Q: What surface does this minibinder cover?

A: It lies across a helix and a largely hydrophobic sheet face of the nascent polypeptide-associated complex protein from Aeropyrum pernix. All structures and outcomes here are computed, and none is measured.

Q: The target sequence is: MLPVNPRDLEKMMRRLGIKVEQLSADEARIVLGSGETMVFRSPTVIVMRAKGQPPMVYLVGDYTVEKPREETAAEITEEDVALVAEQAGVSMEEARKALEESGGDIAEAILRLKGEE

The 94-residue binder starts as: GPPSLKAYNYLFVALEDGEAALQRLPGPVKTKHKAPAAEEEKLSDEARKALKAAMKEVGAKEAAATPQKVKYKEDGKEKEATLYLFTVYKDDDD

The predicted pose of the binder on its target:
Amino acid sequence: MLPVNPRDLEKMMRRLGIKVEQLSADEARIVLGSGETMVFRSPTVIVMRAKGQPPMVYLVGDYTVEKPREETAAEITEEDVALVAEQAGVSMEEARKALEESGGDIAEAILRLKGEE
Amino acid sequence: GPPSLKAYNYLFVALEDGEAALQRLPGPVKTKHKAPAAEEEKLSDEARKALKAAMKEVGAKEAAATPQKVKYKEDGKEKEATLYLFTVYKDDDD
């Protein structure tokens, strides 16, 4: 006979030393070993914390998969832009555009600016 | 497109001394993805009965059972229990 009373579960969780918490999340992202990212929109997030163990997290919901981006523009620093501008002999604005088009690859950005086709 | 399923989640735990608990978590959650179907013959009698009770409560035809081993200490001894996340699915008809 299985107890279905919430008090019974609460007693069991205390006996196990587990706290269960449900969180509301706008988004959850899992970056996979392949570099792909699983993106969950408005998932249910269930966190279980057991004494003496790392927390366990369950994500429940629909997701999409985003492909990885090589050397994205988000990693472009002002130092990168300055280096490209200096080496290619162009303005900072032109260097930034070239780096963005090259996914942050400095060598490629310089080659683009020096007249590659 | 809109989600095609409603997923209802339950926690189930059964201890070595025969105590067990089953509780429905807040929900349901809309989804187009299902966890692998539960293999009912591999569940203990208690887990199988709990899973079927959850399915009956929702009117679900499909279910998954995801086990998680949990270590805990009781009376100075280290023990292990299996916690299940049961997910039962019903067609989303909104």

Trial 1 makes Q23S and Y72W. What do the original residues touch, and what happens?

A: Q23 rests on target P6 and L9, and Y72 on target L16. The variant ranks lower than the start, which remains the incumbent, or best so far. Its placement is uncertain, so the contacts cannot show why.

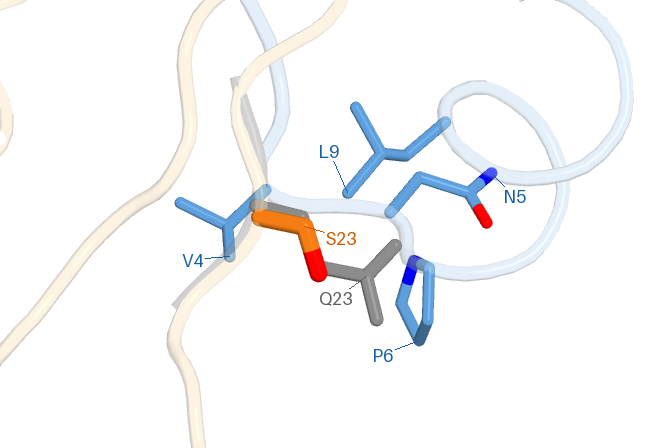
Q23S near target P6 and L9, with the old binder overlaid on the new pose, the old side chain gray, the new orange and target residues blue. Each close-up shows one of several predicted models, with close polar atoms joined by dashes; the discussion ignores those that don't recur across predictions.

Q: What about Q23W and K32R in trial 2?

A: Q23 again starts against target P6 and L9, while K32 touches target D62. The ranking hardly moves, and neither mutation is kept. W23 covers target V4, L9, M12 and M13, and R32 forms a salt bridge with target D62, so added contacts need not bring a predicted gain.

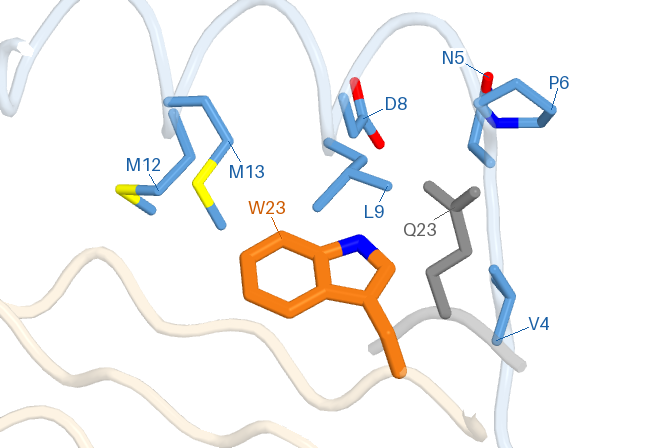
Q23W beside target V4, L9, M12 and M13.

Q: And trial 3, A20G with A21K?

A: Loop residue A20 only grazes the target, while A21 sits against target L9 and M12. This is a poorer predicted binder, and it is dropped. No reliable pose emerges to explain the loss.

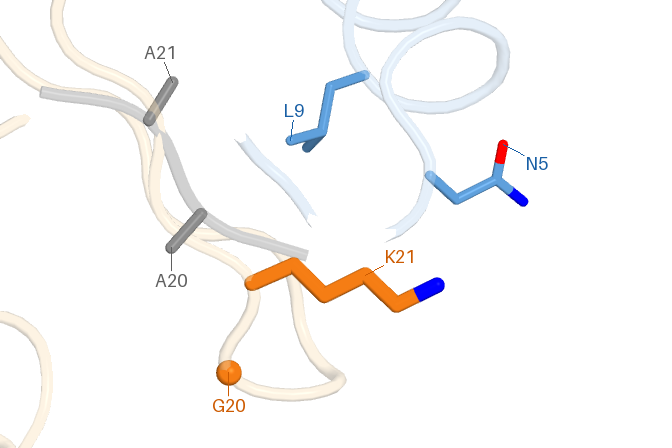
A20G and A21K near target N5 and L9, with the old binder overlaid on the new pose.

Q: How does trial 4 fare with D17F and K32N?

A: D17 pairs with the positive charge of target R15, and K32 meets target D62. The predicted effect is neutral, so the incumbent stays. F17 finds no lasting partner, while N32 hydrogen-bonds to target D62 and Y63, perhaps offsetting the lost salt bridge.

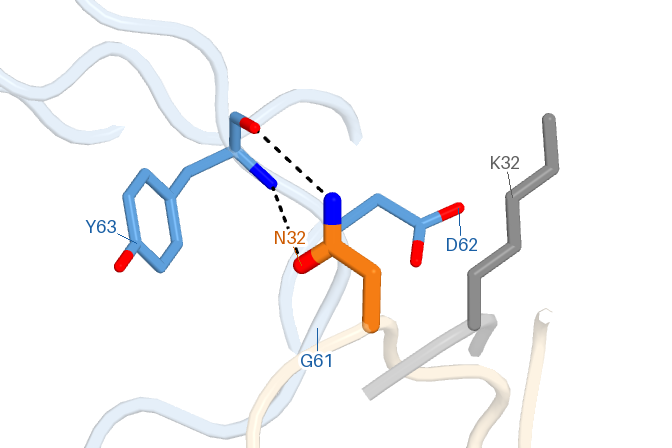
K32N beside target G61, D62 and Y63.

Q: Trial 5 combines Q23Y and Q68W. What follows?

A: Q23, on the binder's second strand, touches target P6 and L9; Q68, on its fourth, touches target M56. The pair ranks higher and becomes the incumbent. Y23 contacts target V4, D8, L9 and M12, and W68 spans target I18, M48, A50 and M56. The rings probably bury these mostly nonpolar patches better than glutamine, though neither can be credited alone.

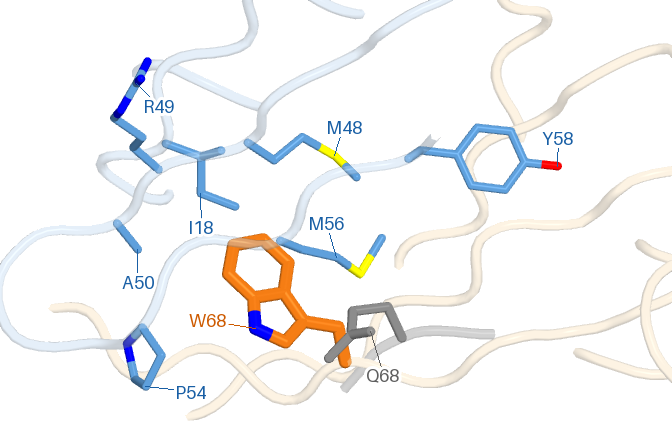
Q68W among target I18, M48, A50 and M56.

Q: What do V13W and Y72M do in trial 6?

A: Both sites face the target helix, V13 at its M12 and Y72 at its L16. The variant ranks about level and is set aside. W13 reaches target L9, M12 and M13, and M72 keeps target L16. Binder Y23 loses target D8 and M12, so the rings may compete for space.

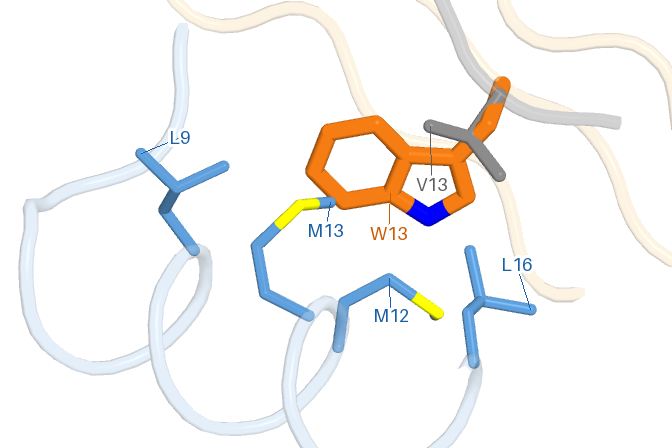
V13W beside target L9, M12, M13 and L16.

Q: And L15P, V29F, H33N and Y72F in trial 7?

A: L15 touches target M12, V29 target T44 and V60, H33 target D62 and Y63, and Y72 target L16. Predicted binding is essentially unchanged, and none is retained. P15 shifts to target R15, F29 adds target Q22, N33 hydrogen-bonds to the backbone of target Y63, and F72 stays on target L16. Gains and losses may cancel.

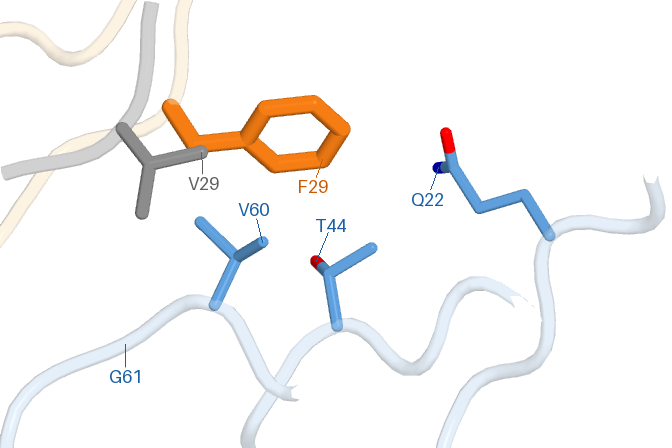
V29F near target Q22, T44 and V60.

Q: Trial 8 makes L25W and V29I. How does it compare?

A: Loop residue L25 only brushes target L9 and I46, and V29 lies on target T44 and V60. The result is roughly a tie, leaving the incumbent in place. W25 engages target L9, V20, I46 and M48, while I29 keeps valine's partners. Why the extra coverage brings nothing is unclear.

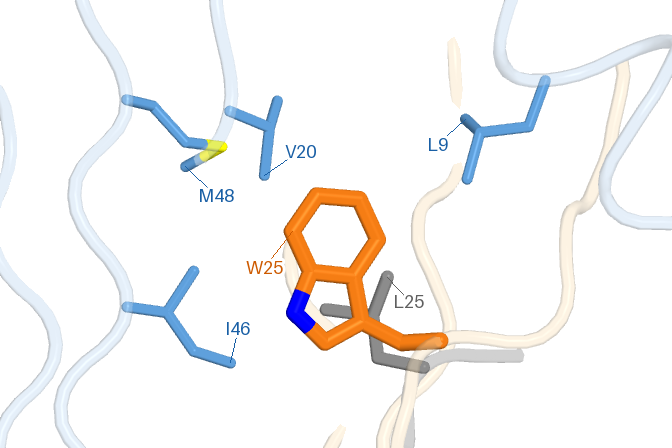
L25W among target L9, V20, I46 and M48.

Q: What comes of L22M, H33V, W68E and E74Q in trial 9?

A: L22 touches target M1 and pairs backbones with target V4. H33 meets target D62 and Y63, W68 covers the patch around target M48, and E74 forms a salt bridge with target R15. The predicted effect is strongly negative, and all are discarded. The variant cannot be placed reliably. A carboxylate on a nonpolar patch and a lost charge pair are plausible causes.

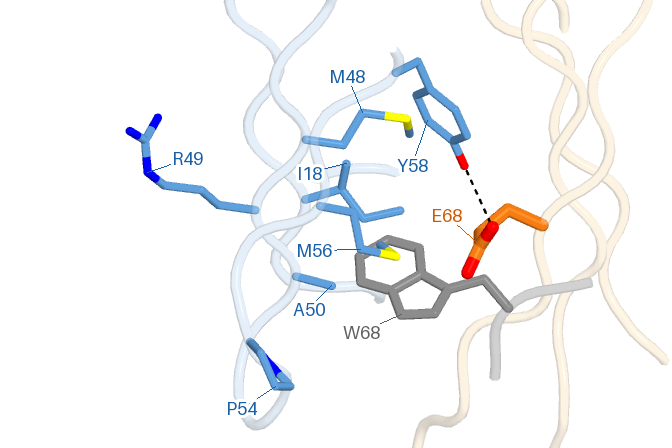
W68E near target I18, M48, A50 and M56.

Q: How about trial 10, N9L with L25F?

A: N9, on the first strand, touches target Y58, and L25 still skims target L9 and I46. This is a better predicted binder, and both mutations carry forward. Binder L9 settles on target I46 and V60, and F25 on target V20 and I46. Together they probably cover the hydrophobic sheet face more snugly.

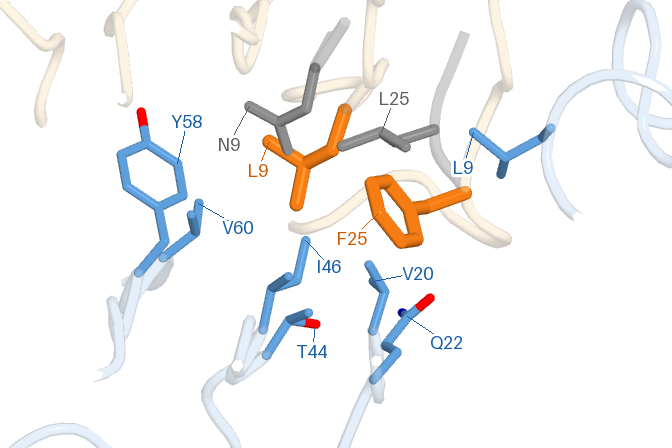
N9L and L25F beside target V20, I46, Y58 and V60.

Q: Trial 11 brings V13I, L15P, W68R and T87I. What happens?

A: V13 touches target M12 and M13, and L15 target M12, R15 and L16. W68 covers the patch around target M48, and T87 hydrogen-bonds to target Y58. The predicted effect is positive, making this the incumbent. I13 keeps target M12, P15 keeps target M12 and R15, and I87 has no consistent partner. R68 lies along target M56 and hydrogen-bonds to the backbones of target M48 and P54. Those bonds may repay the loss of the ring, but arginine's share is not isolated.

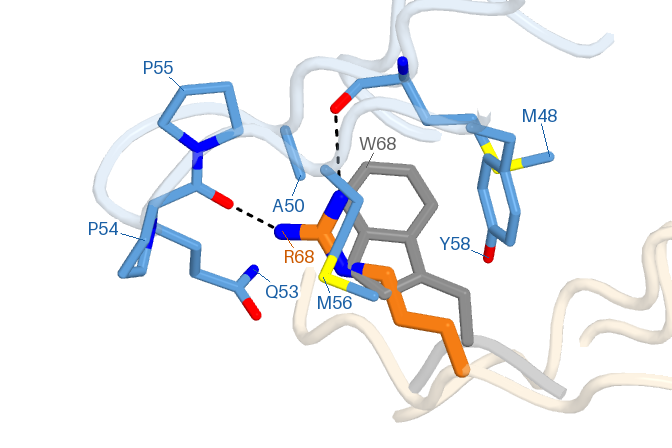
W68R beside target M48, P54 and M56.

Q: What of Y23F and H33N in trial 12?

A: Y23 rests on target P6 and L9, and H33 hydrogen-bonds to target D62. The variant ranks alongside the incumbent and is not adopted. F23 holds the same partners, suggesting the hydroxyl matters little. N33 bonds to the backbone of target G61 and touches target Y63.

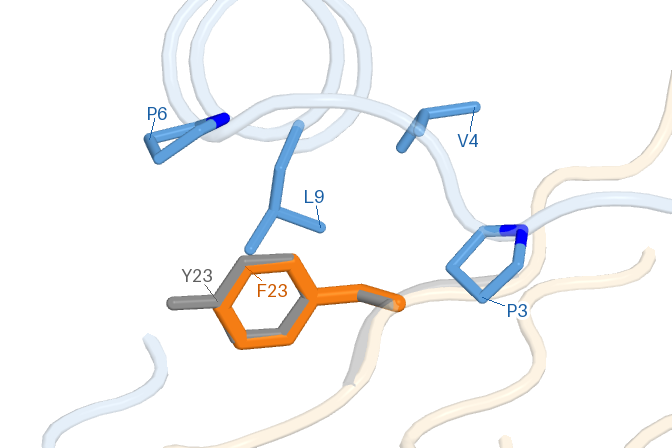
Y23F near target P3, V4, P6 and L9.

Q: And trial 13, L22P with Y23K?

A: L22 contacts target M1 and P3 and pairs backbones with target V4; Y23 covers target P6 and L9. The variant ranks far lower, so the incumbent stands. P22 makes no stable contact, and K23 retains only target L9. Proline lacks the amide hydrogen used in strand pairing, a likely cause, though losing the ring may also count.

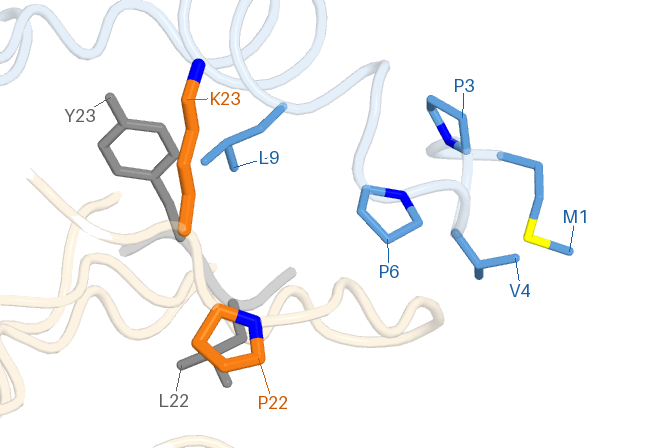
L22P and Y23K beside target M1, P3, V4, P6 and L9.

Q: Trial 14 makes A21K and V70F. What is the effect?

A: A21 now touches target V4, and V70 target A50. The ranking is about the same, and neither is kept. K21 adds target M12, while F70 adds target I18, M48 and Q53. Lysine is tolerated here, so trial 3's loss may reflect A20G or the different surroundings.

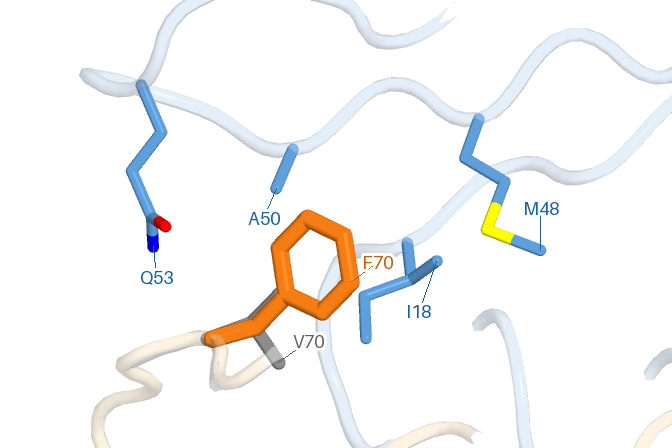
V70F among target I18, M48, A50 and Q53.

Q: Which design is best overall?

A: The one from trial 11, which ranks far higher than the start, with moderate confidence in its predicted interface. It carries N9L, V13I, L15P, Q23Y, L25F, Q68R and T87I.

Its sequence is: GPPSLKAYLYLFIAPEDGEAALYRFPGPVKTKHKAPAAEEEKLSDEARKALKAAMKEVGAKEAAATPRKVKYKEDGKEKEATLYLFIVYKDDDD

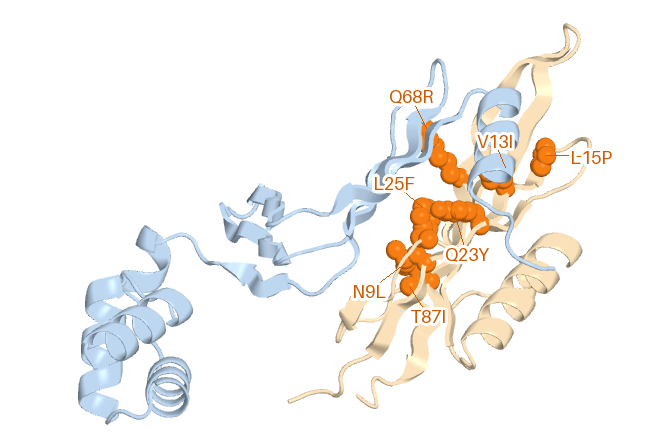
The whole final complex, with the target pale blue, the binder pale orange and side chains that differ from the start as orange spheres.

Q: What does this target want from a binder?

A: The predictions favor hydrophobic side chains at binder positions 9 and 25, over target V20, I46 and V60, and an aromatic ring at 23 against target L9. At 68 they favor arginine or tryptophan, both able to lie along target M56. Nonpolar residues at 13 and 15 suit the target helix, while extra bulk at 13, 29 or 70 shows no clear benefit.

They disfavor combinations that put serine or lysine at 23, glutamate at 68, or proline at 22, whose backbone otherwise pairs with target V4. Since every trial changes several residues, each preference is an inference from mutations made together.